# Mutating a helical minibinder against chorismate mutase

The starting design is a 63-residue minibinder that lays two helices across a largely helical surface of its target, chorismate mutase.

Target sequence: MLEEPQLDAGRLALDRALIEALTARIAAGAHSRADARALALREALRDADPLQARILRAVHGRMEVAGGRRFVASGPISAVLAADRWGAATPVADAETALGRVDPSVFALIDLGDRPWWGRLLARPDLRVVGALPDDRASAPRALLIACETTGPTGDDRTFWVTDSPLSDARVRAELAALGLAATLLTSAGGLKLYALAGYVQPEDGRLHQAPGALSGVIGSAPVY

Starting binder sequence: MTKEEILEEFKEELIELKEEFYEDLDEVAEDDDDDSDAKEEEIIENFGDKVMDLLKKYYKLLS

Co-folded model of the target and the binder:
């Protein structure tokens, strides 16, 4: 029997990660929970190098489409990110149309952009941020993934918080830090600011009662990889 | 067919697909032009799409 060519240890590790993830997914069926999806990808990425991480993200995203999940995309950044992660998404004209498409089988990926569409989630508790892309720790999110499902902590998360505070970013971050909340400003539009808070922060967290702004709230959370 | 037999067929097809994928990656690695990153990304996307099709086939068989 011919011995296989000398195999790269990295290729063997990737083979194992792919076979384990895909076999487990087939055995579990088409349905998956958001926390289970995040834990599966995090496990697959544990020892991955940068190339392997690109492959595993692309495969794991496509596993969701194979299971019946559909995606719509609003904006040029979301179109590229959706193609990379899921292979395709149905383009829609704007954030409002994208939000209108969300149902139990359809998620929407929407550019942060220059409009405060994410502020509408304060009045729409039926819609939540459940992801953000890019989702590696070194990258700032450029688009948010919206679903109508409830999600919980995934083991390594960031929480999206909106405020109408007129304070500068530096002052808002200082006040949040005094409350024990580490924050990064993602974008500002329409008198609203959108922050990523480190970790999973529940909407009812008592620290948020003291946070700046007359109109504020958590609009969801996302796993970080 | 049993669930175990179906899963073994899935693994065999996945191995064939993976070997084609590595061959494509090896060709790009030997190619020393400016488009290597774009070609590599296309190969990864195509592999992901083929894995998606394979998963759809086997979800149906196991349901």
């Amino acid at each position: 029997m011919l011995e296989e060519p000398q195999l790269d240890a990295g290729r063997l590790a990737l083979d194992r990660a792919l076979i384990e993830a895909l076999t487990a997914r087939i055995a579990a069926g088409a349905h998956s929970r958001a926390d289970a999806r995040a834990l599966a990808l995090r496990e697959a990425l544990r020892d991955a190098d940068p190339l392997q991480a690109r492959i595993l993200r692309a495969v794991h995203g496509r596993m969701e489409v194979a299971g019946g999940r559909r995606f719509v995309a609003s904006g040029p950044i979301s179109a590229v990110l959706a193609a990379d992660r899921w292979g395709a998404a149905t383009p829609v004209a704007d954030a409002e149309t994208a939000l209108g498409r969300v149902d139990p089988s359809v998620f929407a990926l929407i550019d942060l952009g220059d409009r405060p569409w994410w502020g509408r989630l304060l009045a729409r508790p039926d819609l939540r941020v459940v992801g953000a892309l890019p989702d590696d720790r070194a990258s700032a999110p450029r688009a948010l993934l919206i679903a109508c499902e409830t999600t919980g902590p995934t083991g390594d998360d960031r929480t999206f918080w909106v405020t109408d505070s007129p304070l500068s970013d530096a002052r808002v971050r200082a006040e949040l830090a005094a409350l024990g909340l580490a924050a990064t400003l993602l974008t500002s539009a329409g008198g609203l600011k959108l922050y990523a808070l480190a970790g999973y922060v529940q909407p009812e967290d008592g620290r948020l009662h003291q946070a700046p702004g007359a109109l504020s709230g958590v609009i969801g959370s996302a796993p970080v990889y | 067919m049993t669930k175990e037999e179906i899963l073994e067929e899935f693994k065999e097809e996945l191995i064939e697909l993976k070997e084609e994928f590595y061959e494509d990656l090896d060709e790009v690695a030997e190619d020393d032009d400016d488009d290597s990153d774009a070609k590599e990304e296309e190969i990864i996307e195509n592999f992901g799409d083929k894995v998606m099709d394979l998963l759809k086939k086997y979800y149906k068989l196991l349901s």

All structures and outcomes here are computed, and none rests on a binding measurement.

On the binder's first helix, Leu7, Phe10 and Leu14 cover a nonpolar strip formed by target Ile19, Leu22 and Ile26, while binder Lys18 and Asp26 form salt bridges with target Asp15 and Arg11. The second helix runs from target Arg54 past Arg62 to Ala66, where binder Tyr59 settles. Each candidate is made from, and compared with, the best design so far, called the baseline.

1. The first candidate combines L7A and E40Y. Binder Leu7 rests on target Ile26, and binder Glu40 touches target Leu51 and pairs with Arg54. Computationally, the candidate binds far less favorably than the starting design, which remains the baseline. It cannot be placed reliably on the target, so new contacts cannot be read. Losing a nonpolar contact and a salt bridge together is a plausible cause.

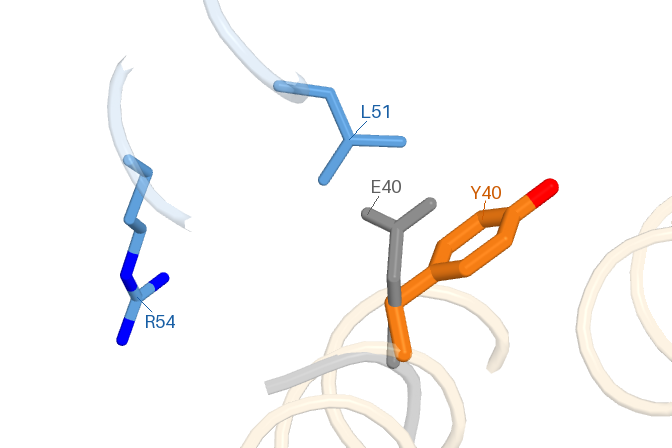
E40Y beside target Leu51 and Arg54, with the old side chain gray, the new one orange and target residues blue. Dashes in these pictures mark polar contacts in a single prediction; the discussion ignores those that don't recur across predictions.

2. E41D and G48L alter the second helix. Binder Glu41 lies near the like-charged target Asp84, and binder Gly48 only grazes target Val59 and Arg62. Swapped into the baseline, the pair boosts predicted binding and is carried forward. Asp41 forms a salt bridge with target Arg54, replacing the one from binder Glu40, and Leu48 lies against target Ala58 and Arg62. Relieved repulsion and a filled gap could both contribute, apparently outweighing a lost bridge from binder Asp49 to target Arg62.

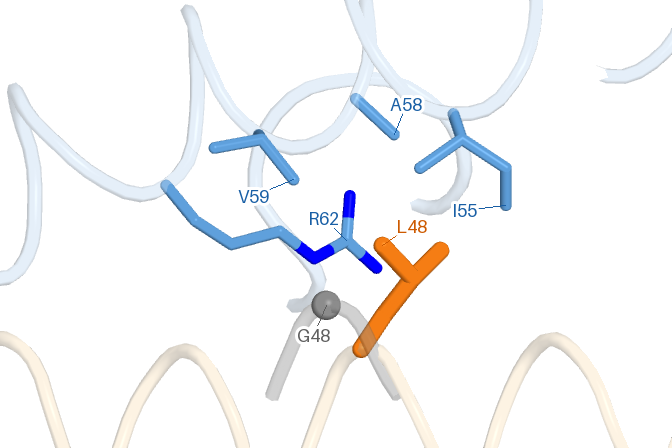
G48L with target Ile55, Ala58, Val59 and Arg62.

3. F21W enlarges a ring that touches target Ile55, while I44V shortens a side chain touching target Leu51, Arg54 and Ile55. Where both are made, predicted affinity slips, and the baseline stands. Trp21 adds a contact with target Leu14, but Val44 no longer reaches target Leu51, and binder Leu7 and Lys11 lose target Thr23. The larger ring may displace the first helix, or the smaller valine may leave a gap.

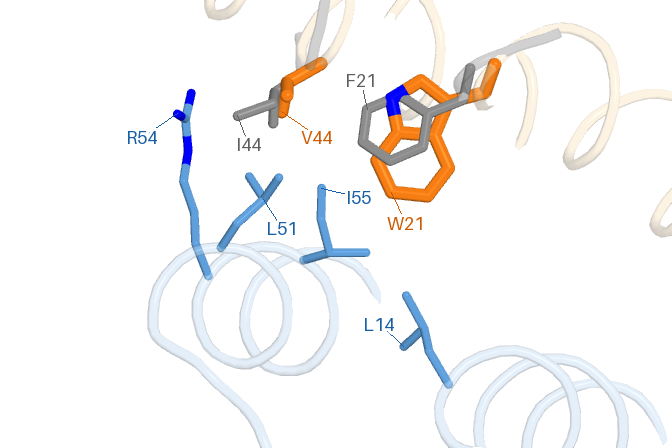
I44V and F21W with target Leu14, Leu51, Arg54 and Ile55.

4. M52E replaces a methionine lying against target Arg62, Val65 and Ala66. The binder carrying it is computed to bind more favorably and becomes the baseline. Glu52 still touches target Arg62 and Val65 and adds a salt bridge to that arginine, while binder Asp49 regains its own bridge to it. As the only mutation, M52E earns the credit, probably because glutamate offers a complementary charge while retaining some packing.

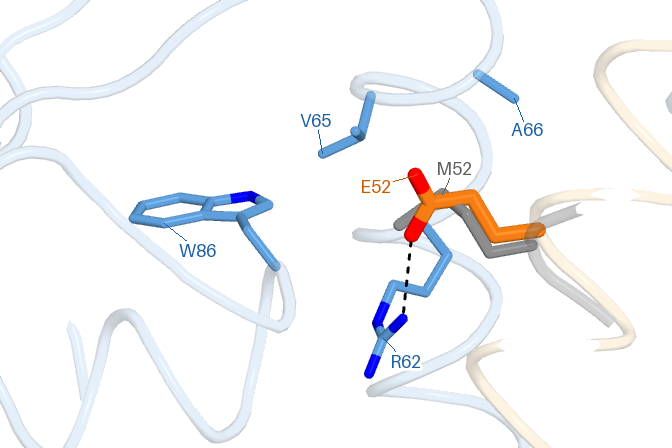
M52E with target Arg62, Val65, Ala66 and Trp86.

5. This candidate carries E45A and L48S. Binder Glu45 pairs with target Arg62 near the like-charged Asp84, and binder Leu48 touches target Ala58. Introduced into the baseline, the mutations impair modelled binding and are dropped. Ala45 scarcely reaches target Arg62, and Ser48 touches that arginine in place of Ala58. The cost may come from the missing salt bridge, from putting a small polar group on a nonpolar patch, or from both.

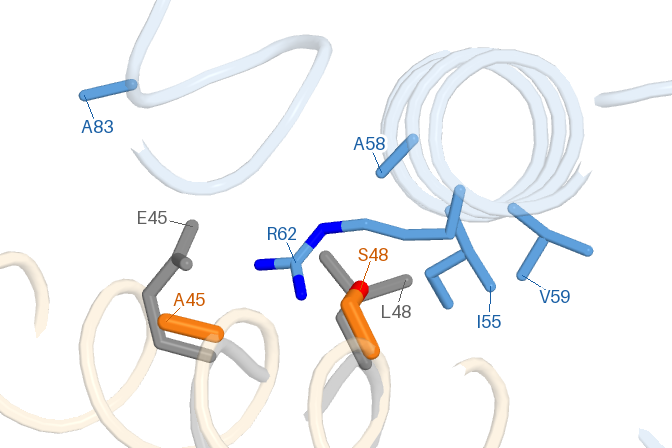
L48S and E45A with target Ile55, Ala58, Val59, Arg62 and Ala83.

6. L48K exchanges the leucine resting on target Ala58 for lysine. Predicted affinity falls steeply, so leucine stays. Lys48 still touches target Ala58 and gains a salt bridge and a backbone hydrogen bond with target Asp84, but its charge comes close to target Arg54. Repulsion and the cost of stripping water from a charged group probably outweigh these gains. New polar contacts need not improve a design.

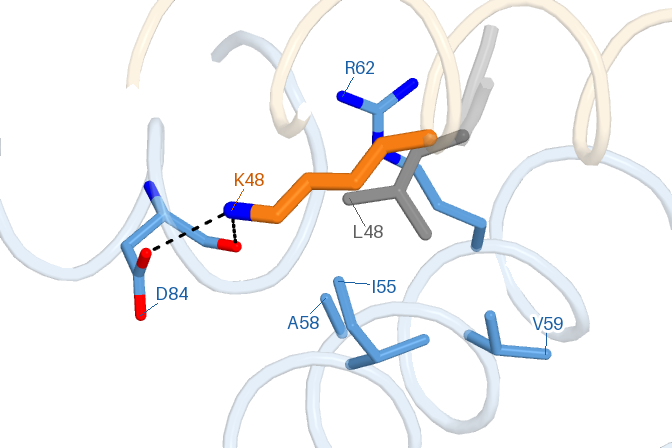
L48K with target Ile55, Ala58, Val59, Arg62 and Asp84.

7. E19D is paired with V51F. Binder Glu19 has no lasting target contact, whereas binder Val51 touches target Val59. Computationally, this candidate binds less favorably than the baseline and is set aside. Phe51 reaches target Leu22, Val59 and Met63, but binder Phe47 loses target Leu18 and binder Tyr59 loses target Gly29 and Ala30. The added bulk may push other residues out of place, although an effect of Asp19 on helix stability cannot be excluded.

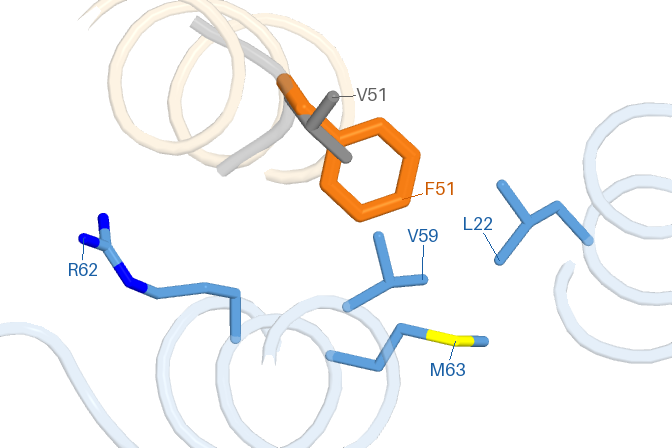
V51F with target Leu22, Val59, Arg62 and Met63.

8. L14F and F21D change the first helix, where binder Leu14 covers target Ile19 and Leu22, and binder Phe21 brushes target Leu14 and Ile55. Together they impair predicted binding and are discarded. Phe14 adds target Leu18, Asp21 finds no stable partner, and binder Tyr22 loses its hydrogen bond to target Arg11 and its contact with target Leu14. Crowding by the ring and a charge beside nonpolar surface are both possible causes.

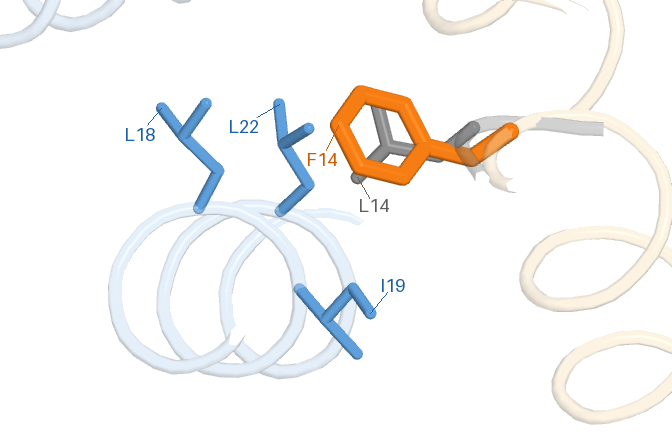
L14F with target Leu18, Ile19 and Leu22.

9. E45R reverses a charge paired with target Arg62, and Y58F removes the hydroxyl from a ring touching target Ile26. Where both are made, predicted affinity is preserved, and the baseline is unchanged. Arg45 makes only glancing contact with target Arg62, while Phe58 stays on target Ile26. The Glu45 bridge thus seems dispensable, perhaps because binder Asp49 and Glu52 already engage the same arginine.

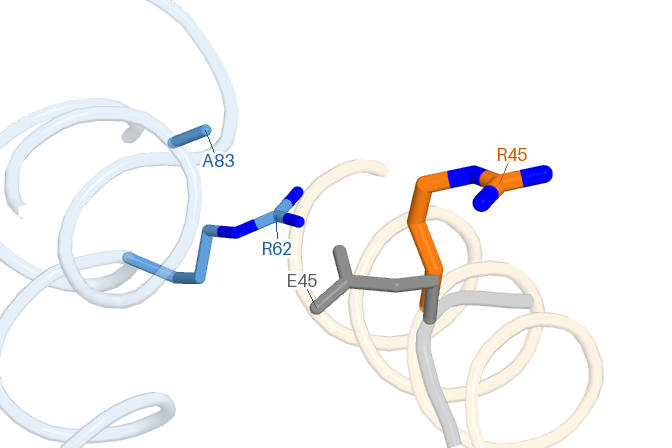
E45R with target Arg62 and Ala83.

10. F10Y and Y59M alter two aromatic residues. Binder Phe10 touches target Leu22, Thr23 and Ile26, and binder Tyr59 spans target Ile26, Gly29, Ala30, Ala66 and Gly67. The candidate is computed to bind less favorably and is not kept. Tyr10 hydrogen-bonds to the backbone of target Leu18 but packs only against Leu22, and Met59 touches just target Arg25 and Ala66. Both positions leave target Ile26, so poorer coverage there may be responsible.

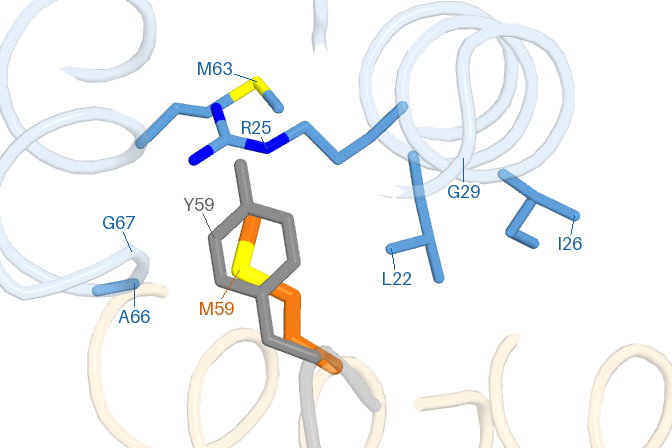
Y59M with target Leu22, Arg25, Ile26, Gly29, Met63, Ala66 and Gly67.

11. I15W accompanies E52V. Binder Ile15 grazes target Ile19, and binder Glu52 touches target Val65 and pairs with Arg62. Swapped into the baseline, these mutations severely impair predicted binding and are dropped. Trp15 settles on target Ile19 and Val52 on target Arg62 and Ala66, but the salt bridges from binder positions 49 and 52 disappear. That loss is a likely cause, given candidate 4, though the bulky tryptophan may contribute.

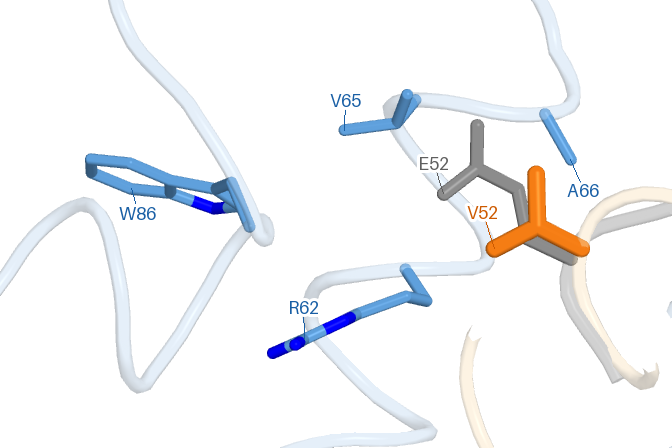
E52V with target Arg62, Val65, Ala66 and Trp86.

12. E45Q neutralizes a partner of target Arg62, and Y59N replaces the ring lying between target Ile26 and Gly67. Predicted affinity holds about level, and the baseline stays. Gln45 hydrogen-bonds to target Arg62, and Asn59 to the backbone of target Ala66. These bonds may compensate for the lost charge pair and packing. An aromatic ring at binder position 59 is apparently not essential.

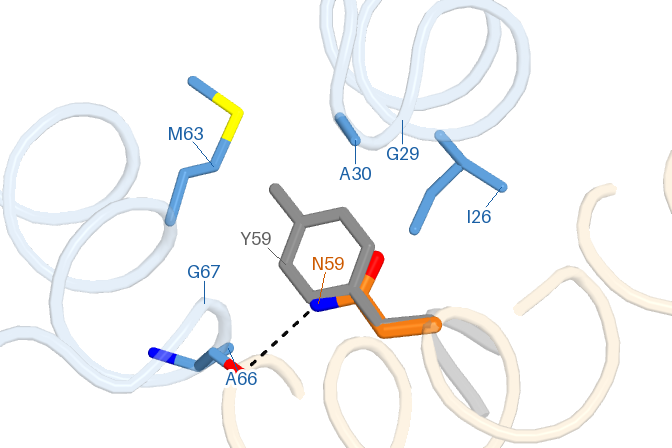
Y59N with target Ile26, Gly29, Ala30, Met63, Ala66 and Gly67.

13. Y22W is combined with L55G. Binder Tyr22 lies on target Arg11 and Leu14, hydrogen-bonding to the arginine's backbone, and binder Leu55 touches target Ile26, Met63 and Ala66. Computationally, the candidate binds more favorably and becomes the baseline. Trp22 keeps the packing and hydrogen-bonds to target Asp15 instead, Gly55 hardly meets the target, and binder Leu48 gains target Val59 and Arg62. The indole's hydrogen bond may explain the gain. Glycine might allow closer seating, but it usually destabilizes helices, and its separate effect is unknown.

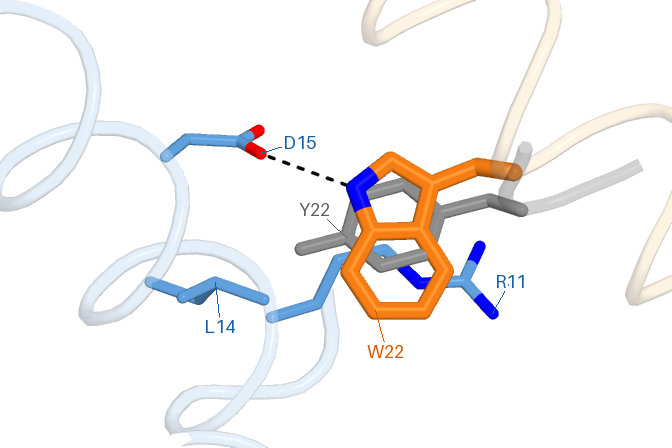
Y22W with target Arg11, Leu14 and Asp15.

14. This candidate carries E52F and Y59L. Binder Glu52 pairs with target Arg62 and touches Val65 and Ala66, while binder Tyr59 now spans target Arg25, Ile26, Gly29, Ala30, Met63, Ala66 and Gly67. The mutations impair modelled binding and are discarded. Phe52 preserves the packing, but neither it nor binder Asp49 bridges to target Arg62, and Leu59 reaches only target Ile26, Gly29 and Ala66. Lost charge pairing again seems a likely cause, possibly alongside reduced coverage.

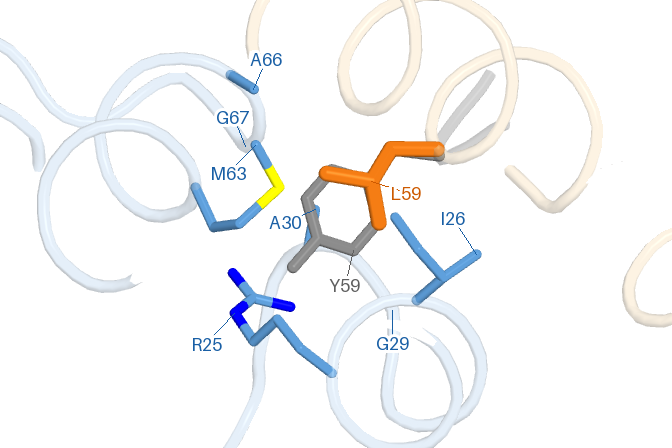
Y59L with target Arg25, Ile26, Gly29, Ala30, Met63, Ala66 and Gly67.

15. I6L changes a residue with no persistent target contact, and Y59F changes the ring seated against the target's Gly29 and Ala30 loop and adjoining helices. Where both are made, predicted affinity is preserved, and neither is adopted. Leu6 stays off the target, and Phe59 keeps all the tyrosine's contacts except target Met63. The hydroxyl appears to contribute little.

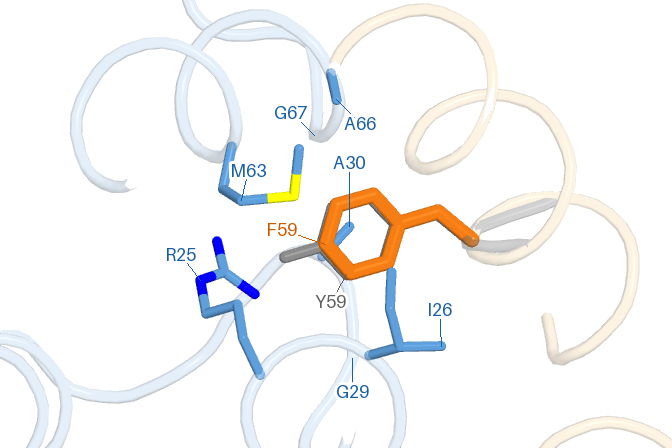
Y59F with target Arg25, Ile26, Gly29, Ala30, Met63, Ala66 and Gly67.

16. D37E is tried with Y59F. Binder Asp37 has no regular partner on the target, and binder Tyr59 occupies the same broad patch. The candidate is computed to bind comparably to the baseline, which is retained. Glu37 gains no contact, and Phe59 again gives up only target Met63, so the interface is probably too little changed to matter.

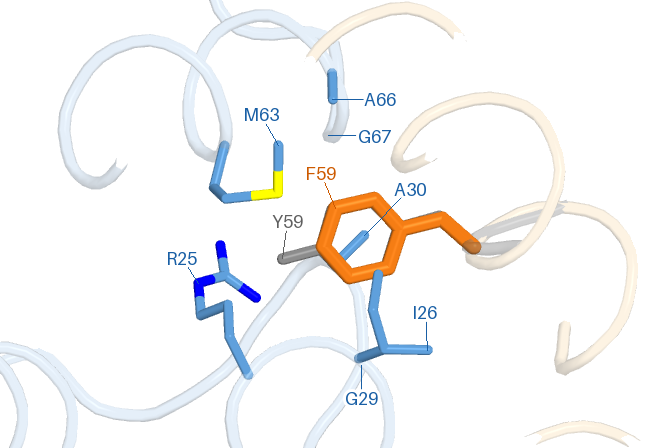
Y59F among target Arg25, Ile26, Gly29, Ala30, Met63, Ala66 and Gly67.

17. I6L and E9M replace two residues of the first helix, neither in sustained contact with the target. Swapped into the baseline, they leave predicted binding essentially unaltered and are not carried forward. Leu6 and Met9 also stay clear of the target, which likely explains the outcome.

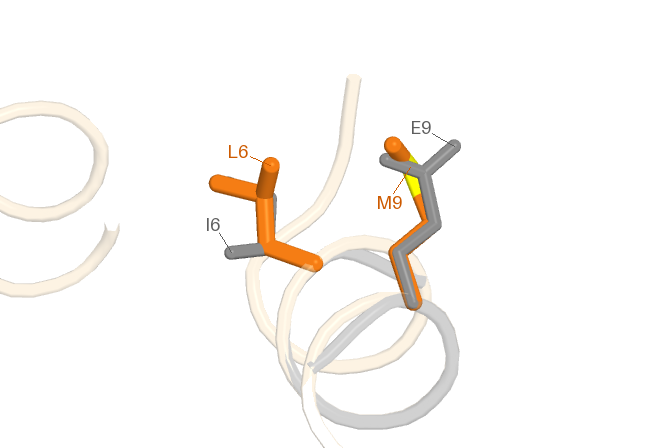
I6L and E9M, with no target residue near enough to be drawn.

18. D32G changes a binder loop residue that does not engage the target, while Y59F again changes the ring lying between target Arg25 and Gly67. Predicted affinity is about the same, and the baseline stands. Gly32 makes no lasting contact, and Phe59 reproduces all the tyrosine's packing, including target Met63. The two rings appear interchangeable here.

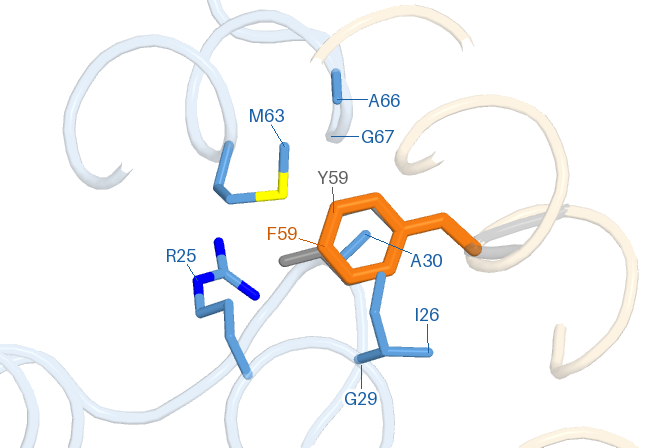
Y59F beside target Arg25, Ile26, Gly29, Ala30, Met63, Ala66 and Gly67.

The best design overall is candidate 13, which carries Y22W, E41D, G48L, M52E and L55G. It is predicted to bind far better than the starting design, and its interface is modelled with confidence.

Final binder sequence: MTKEEILEEFKEELIELKEEFWEDLDEVAEDDDDDSDAKEDEIIENFLDKVEDLGKKYYKLLS

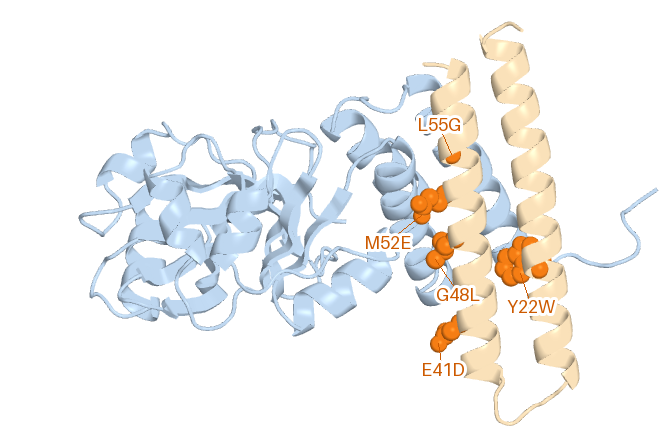
The final complex, with the target pale blue, the binder pale orange and side chains that differ from the start as orange spheres.

Against this target, the predictions favor nonpolar packing bordered by complementary charges. Binder Leu7, Phe10, Leu14 and Ile15 cover the strip from target Ile19 to Ile26, and binder Leu48 covers target Ala58 and Val59. The best-supported choice is glutamate at binder position 52, which joins Asp49 in pairing with target Arg62; binder Glu45 is more replaceable. Binder Asp41, facing target Arg54, and binder Trp22, facing target Asp15, are also favored, although each arrives with a second mutation. Binder Lys18 and Asp26 retain their bridges to target Asp15 and Arg11 but are untested. At binder position 59, tyrosine and phenylalanine serve about equally, and a hydrogen-bonding asparagine appears tolerated.

The predictions most clearly disfavor lysine at binder position 48. Paired mutations also caution against nonpolar replacements for binder Glu52, serine at 48, aspartate at 21, trimming Leu7 or Ile44, and extra bulk at 10, 14, 15, 21, 40 or 51. In these models, a larger side chain often gains a local contact while others are lost elsewhere along the helices.